The binder covers a patch of a bacterial HEPN domain-containing protein where helical stretches flank a loop. Exposed isoleucines lie in the middle, with basic side chains to one side and acidic ones to the other. Our minibinder, 76 residues long, lays two helices across it. Every structure and binding outcome here comes from computation, not measurement.

The target: MDNKVEYWFSIADYDFETAKAMLETKRYLYVGFMCHQTIEKALKAIIARDCADGELPPKTHDLTKLSIRAKLIDIMSDEQQDFIEELNPLNIEARYPEYKERIAQTLDSEVGQTLIKRTEGLLCWIKEQL

The starting binder: MTPEERREEIAFLDRELYALLRVFRARRRRYIAMRRAAGGGGDRAELDAIHDIVARGFYPEANRLMREADELKAQQ

Predicted structure:
Amino acid sequence: MDNKVEYWFSIADYDFETAKAMLETKRYLYVGFMCHQTIEKALKAIIARDCADGELPPKTHDLTKLSIRAKLIDIMSDEQQDFIEELNPLNIEARYPEYKERIAQTLDSEVGQTLIKRTEGLLCWIKEQL
Amino acid sequence: MTPEERREEIAFLDRELYALLRVFRARRRRYIAMRRAAGGGGDRAELDAIHDIVARGFYPEANRLMREADELKAQQ
Repeated sequence: MDNKVEYWFSIADYDFETAKAMLETKRYLYVGFMCHQTIEKALKAIIARDCADGELPPKTHDLTKLSIRAKLIDIMSDEQQDFIEELNPLNIEARYPEYKERIAQTLDSEVGQTLIKRTEGLLCWIKEQL
Repeated sequence: MTPEERREEIAFLDRELYALLRVFRARRRRYIAMRRAAGGGGDRAELDAIHDIVARGFYPEANRLMREADELKAQQ
């Protein structure tokens, strides 16, 4: 077992549990953010498998670019690639408040539940590509 | 190169990457449809071989575009 891969998946799982906690407390903006972070770290786990010891995966937060780096883009379904594109704007970490407010207006409990379900499916699929 | 010129070149490389991806996805959709419609294993094996060549062409170009953009970002 590669400790780098295990590390990245463990923090992806942690972020996924955080996404579920945010749904339970009705913090829908952060459901979206944590779903994005879950997939980012899962893709970095795949990339880390091929990295030299001490080498870190790319710093980018763009899930499409990470999917290309992980060499998964050619085997992802259209639905999976569409979901990745839907997740990208939910990375609110470096966004101004007006953008965050606009994103928050698109999210509610039903959308948050769907995000969790789709994120879980994609996370499990990425783990299977080890 | 000025900061504005660097920003514009990075944006151009990103647009080229997504254009390449759009074409690749369209080809993949066509391949999946043709593969589903194919009757025998030989026809599917031929389609798989052609698609594999297309995928092998995609990654070097996509990685080149991303690498060039990353190099410009590192200069900022």

Each mutant is compared with the parent, meaning the best design so far.

We begin in the binder's first helix with R25I and R29L. Arg25 forms salt bridges with the target's Asp78, Asp82 and Glu85 and hydrogen-bonds to Gln81, while Arg29 also pairs with Asp78. Mutant and parent bind about equally: true or false? False; the mutant is predicted to bind worse. It settles elsewhere, with Ile25 against the target's Phe33 and Met34, and Leu29 against Ile11 and Lys41. Without these positive charges, the acidic patch probably no longer holds the binder in place.

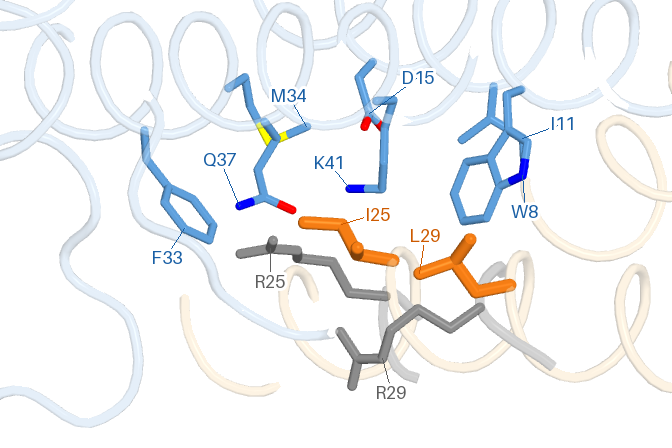
R25I and R29L near target Ile11, Phe33, Met34 and Lys41, with the parent overlaid on the mutant's pose; old side chains are gray, new ones orange and target residues blue. Here and below, any dashes link polar atoms that lie close in one sampled model; the text goes by what most predictions agree on, which may be fewer bonds.

Now take L17I with R25Y. The binder's Leu17 rests against the target's Lys65 and Ile68, and Arg25 faces the acids. Will these swaps let the binder engage more strongly? No, far less strongly, by prediction. No reliable placement emerges, so there are no new contacts to read. Lost salt bridges are a plausible cause, though isoleucine's branched shape could also matter.

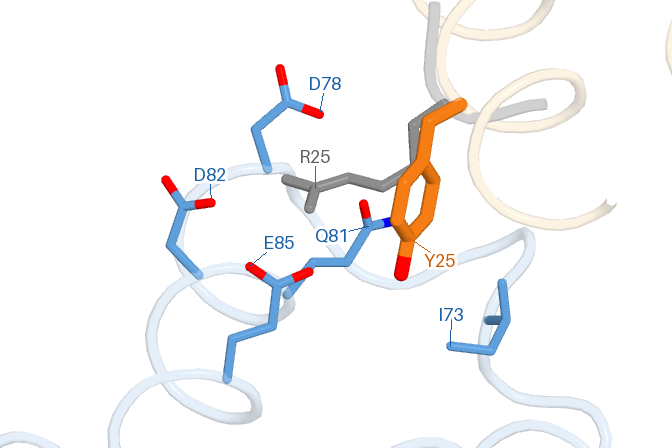
R25Y, shown with target Asp78, Gln81, Asp82 and Glu85.

In the binder's second helix, Phe58 lies against the target's Ile68 and Ile73. Would you call F58L a gain or a loss? Seemingly neither; the prediction is a wash. Leu58 only grazes Ile73 and Asp74, and Arg25 loses its hydrogen bond to Gln81. However, the binder's Leu21 now meets Ile68 and its Ala55 meets Asp74, which may compensate.

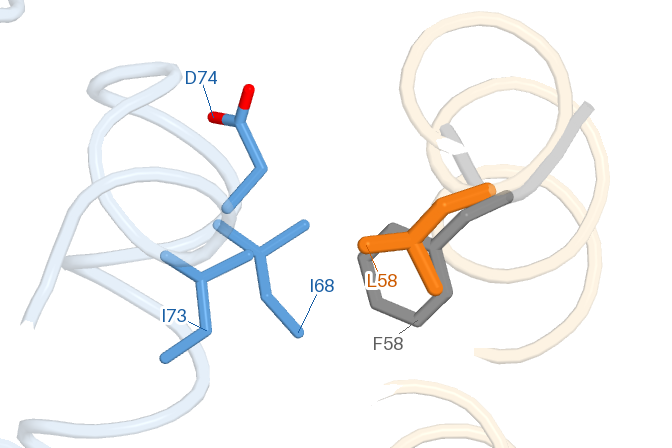
F58L, shown with target Ile68, Ile73 and Asp74.

Suppose we need a binder at least as good as the parent. Does F58Y, adding a hydroxyl to that same ring over the isoleucines, clear the bar? No, its predicted binding falls short. Tyr58 keeps Ile73 but loses Ile68. Since leucine is tolerated, the trouble may be a polar tip in a greasy spot.

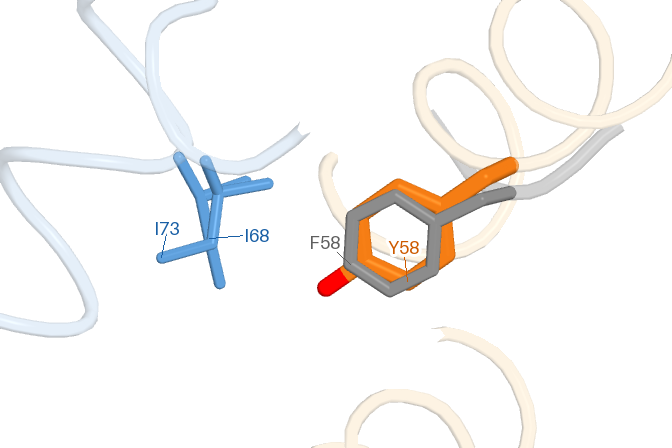
F58Y, shown with target Ile68 and Ile73.

Next come L21Y and R25N. The binder's Leu21 only brushes the target's Thr64, Ile73 and Gln81, beside Arg25 and its salt bridges. Is it true that this mutant binds about as well as the parent? False; it is computed to bind worse. Tyr21 sits against Thr64 and Ile73 and hydrogen-bonds to Gln81 and Glu85, while Asn25 retains only a bond to Gln81. These neutral contacts apparently cannot replace the charged ones, although neither swap is tested alone.

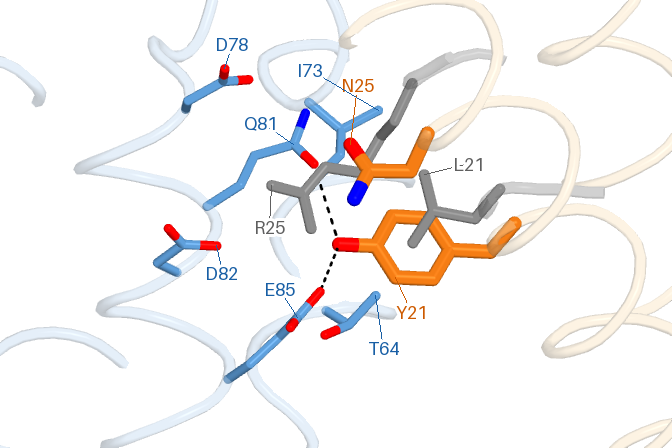
L21Y and R25N, shown with target Thr64, Ile73, Asp78, Gln81, Asp82 and Glu85.

Consider R29Y with K73P. The binder's Arg29 pairs with the target's Asp78, and its Lys73, in the second helix, sits near the like-charged Lys65. Will the grip be stronger? No, it is predicted to be much weaker. Tyr29 hardly reaches Asp78, and Pro73 has no lasting target contact. Arg29's salt bridge is gone, and proline, lacking a backbone amide hydrogen, may disturb the helix. Either could be responsible.

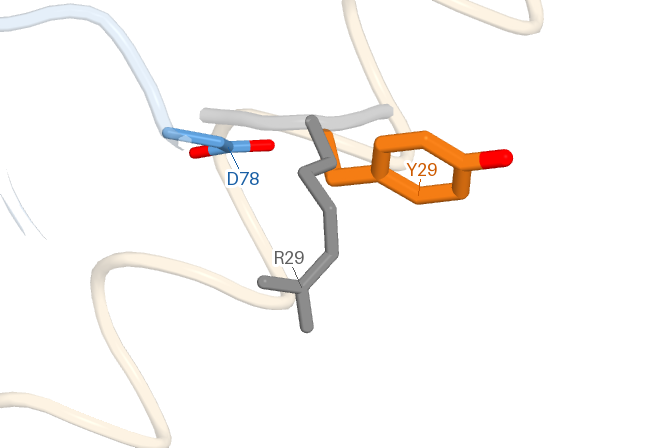
R29Y, shown with target Asp78.

Back to the binder's Leu17, against the target's Lys65 and Ile68. In your view, is L17M a gain or a loss? Apparently neither, as modelled binding is about the same. Met17 touches the same residues, so a flexible nonpolar chain seems to serve as well as leucine.

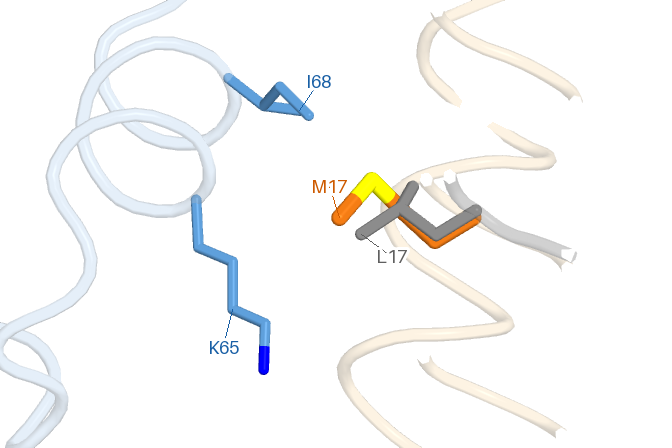
L17M, shown with target Lys65 and Ile68.

Neither Ile32, in the binder's first helix, nor Arg67, in its second, holds a steady target contact. Does I32L with R67N at least match the parent? Yes, and the prediction has it surpassing the parent. Leu32 still makes no lasting contact, but Asn67 hydrogen-bonds to the target's Arg69, as the binder's Asn63 now does too. Trading a positive charge for a neutral hydrogen-bond acceptor beside an arginine is the likely benefit, though the swaps are not separated. Both are carried into the new parent.

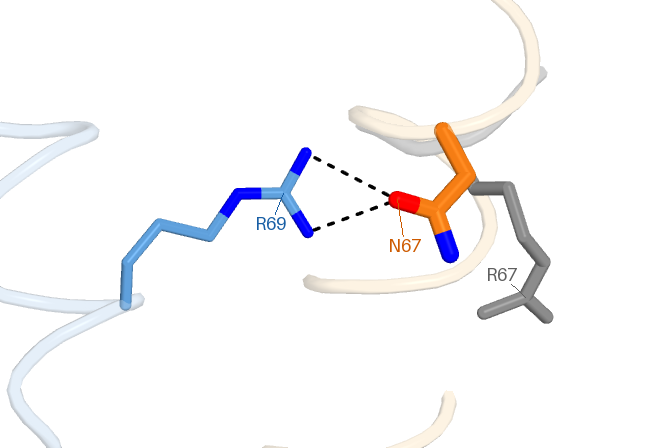
R67N, shown with target Arg69.

The binder's Tyr59 lies against the target's Ile68, Lys71, Ile73 and Asp74, hydrogen-bonding to the loop backbone and to Asp74's side chain. Y59E leaves binding about unchanged: true or false? False; predicted binding is worse. Glu59 touches Lys71 and forms a salt bridge with it, but loses the rest. That charge pair seems a poor exchange for a ring that fits the loop.

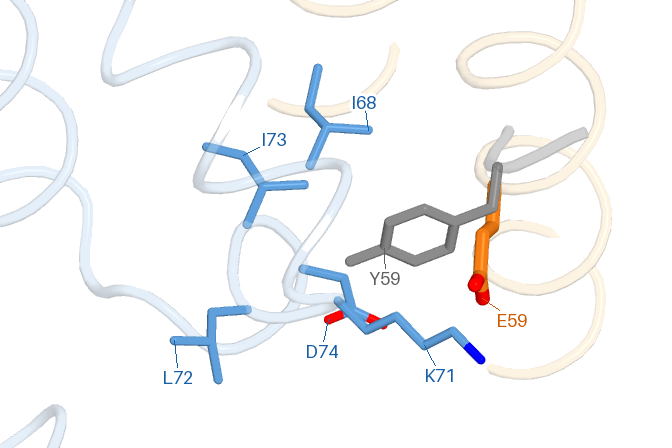
Y59E, shown with target Ile68, Lys71, Ile73 and Asp74.

One helical turn away, the binder's Ala55 just skims the target's Asp74. Will A55I make it engage more strongly? Yes, more strongly, according to the prediction. Ile55 presses against Asp74, probably filling space that alanine leaves open. Even a charged residue has carbon atoms for a nonpolar neighbor to lean on. This mutant becomes the parent.

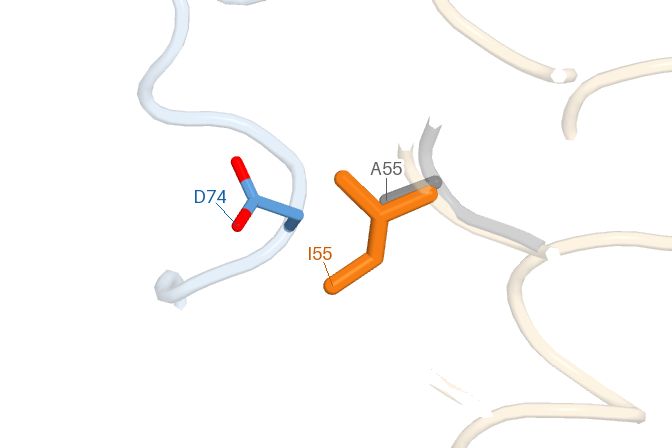
A55I, shown with target Asp74.

Now try F24Y with R28E in the first helix. The binder's Phe24 and Arg28 both touch the target's Asp74, and Arg28 hydrogen-bonds to the backbone of Asp74 and Met76. Would you expect a gain or a loss? Seemingly a large loss in computed binding. Tyr24 contacts Ile73 and Asp74, while the binder's Tyr59 loses touch with Ile73. Glu28 gives up the backbone bonds and puts a negative charge near Asp78. Repulsion is a reasonable suspect, but Tyr24 may share the blame.

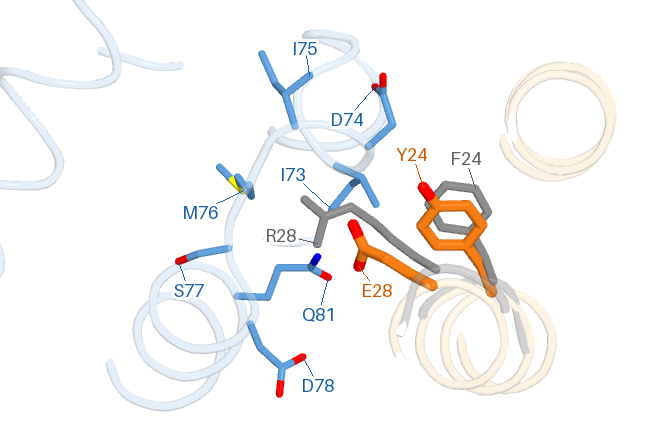
F24Y and R28E, shown with target Ile73, Asp74, Met76 and Asp78.

Y59T puts a short, hydroxyl-bearing side chain where the binder's tyrosine spans Ile68 and the target's loop. Is this mutant at least the parent's equal? No, it is predicted to fall far short. Thr59 scarcely reaches Asp74, and the binder's Arg28 also loses hold of that residue. Threonine is presumably too short to stand in for the ring.

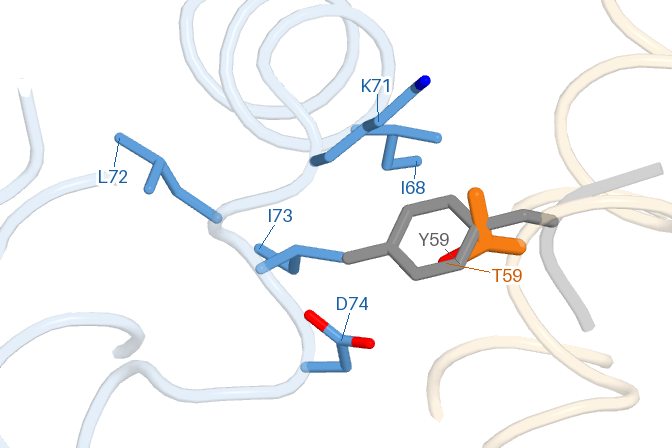
Y59T, shown with target Ile68, Lys71, Ile73 and Asp74.

K73E reverses the binder's positive charge near the target's Lys65. Mutant and parent bind about equally: true or false? True, as far as the prediction goes. Glu73 forms no persistent contact, so the salt bridge we might imagine does not appear. The original repulsion probably costs little.

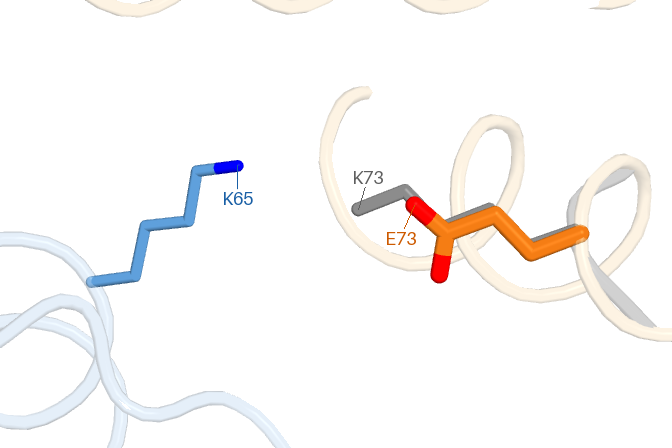
K73E, shown with target Lys65.

What about R28T, which removes the binder arginine bonded to the backbone of the target's Asp74 and Met76? Will binding strengthen? No, it is predicted to stay about as strong. Thr28 keeps no steady contact, so those bonds appear dispensable. This suggests that the loss with F24Y and R28E comes from the added negative charge, the tyrosine or both, rather than from arginine's absence.

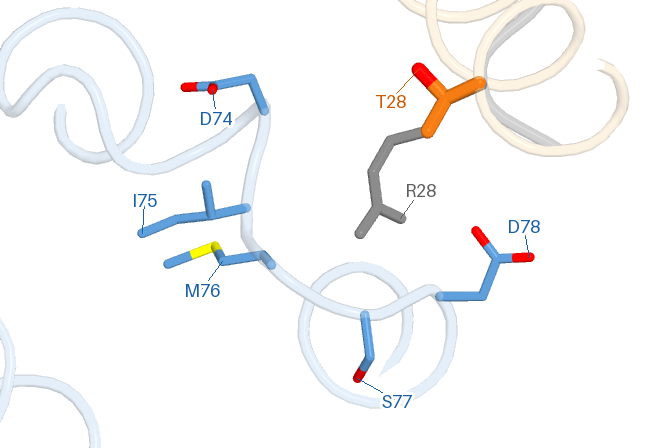
R28T, shown with target Asp74, Met76 and Asp78.

The binder's Tyr18 hydrogen-bonds to the target's Asp62 and leans on Thr64. Would you judge Y18H a gain or a loss? In the model it is a wash. His18 holds on to neither residue, so this edge of the interface seems to contribute little.

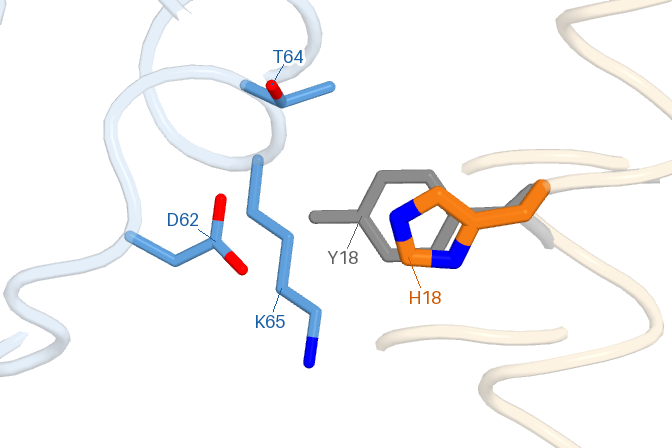
Y18H, shown with target Asp62, Thr64 and Lys65.

Y59Q offers a flexible amide in place of the binder's ring against Ile68 and the target's loop. We need a match for the parent, so does this qualify? No, its expected binding falls short. Gln59 hydrogen-bonds to the backbone of Ile68 and both bonds to and touches Asp74, but it loses Lys71 and Ile73. Like glutamate and threonine, it seems unable to supply tyrosine's combination of broad surface and hydrogen bonding.

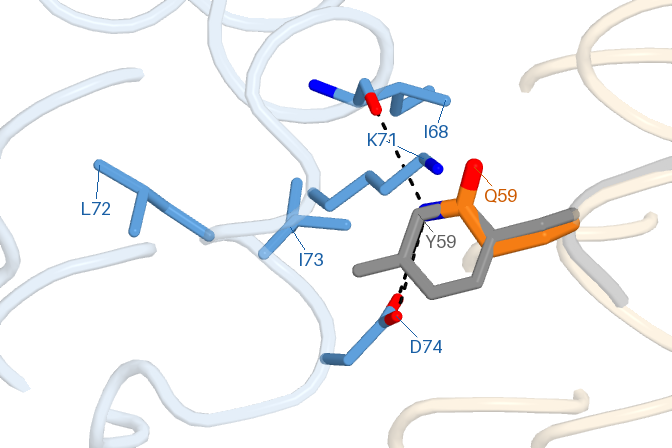
Y59Q, shown with target Ile68, Lys71, Ile73 and Asp74.

The best design therefore carries I32L, R67N and A55I. It is predicted to bind far better than the starting binder, with a confidently modelled interface.

Its sequence: MTPEERREEIAFLDRELYALLRVFRARRRRYLAMRRAAGGGGDRAELDAIHDIVIRGFYPEANRLMNEADELKAQQ

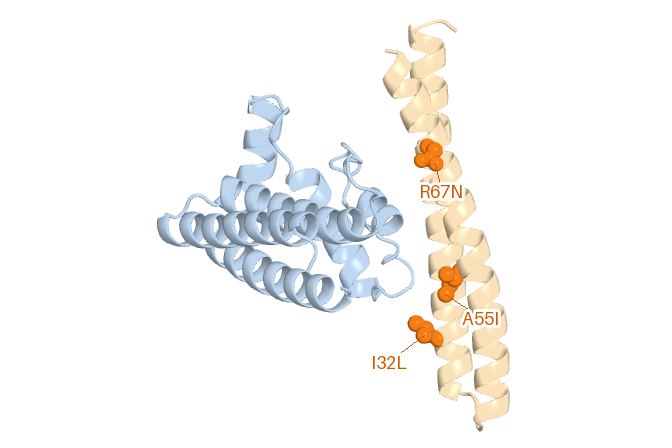
The whole final complex, with the target pale blue, the binder pale orange and side chains that differ from the start as orange spheres.

So what does this target want? At the center, the predictions favor tyrosine at binder position 59 against the target's loop, phenylalanine or leucine at 58 near the isoleucines, and isoleucine over alanine at 55 beside Asp74. Leucine or methionine suits position 17.

On the acidic side, they favor keeping the binder's Arg25 and Arg29 facing Asp78 and its neighbors, although that evidence comes from paired swaps. On the basic side, they favor neutral or acidic partners for the target's Arg69, which the binder's Asn63, Asn67 and Asp70 supply in the final model. Binder positions 18, 28 and 73 each tolerate a swap that gives up their contacts.

The predictions argue against tyrosine at 58 and against smaller polar residues at 59. Less certainly, they also discourage an acid at 28, near the target's Asp78, and a proline in the second helix.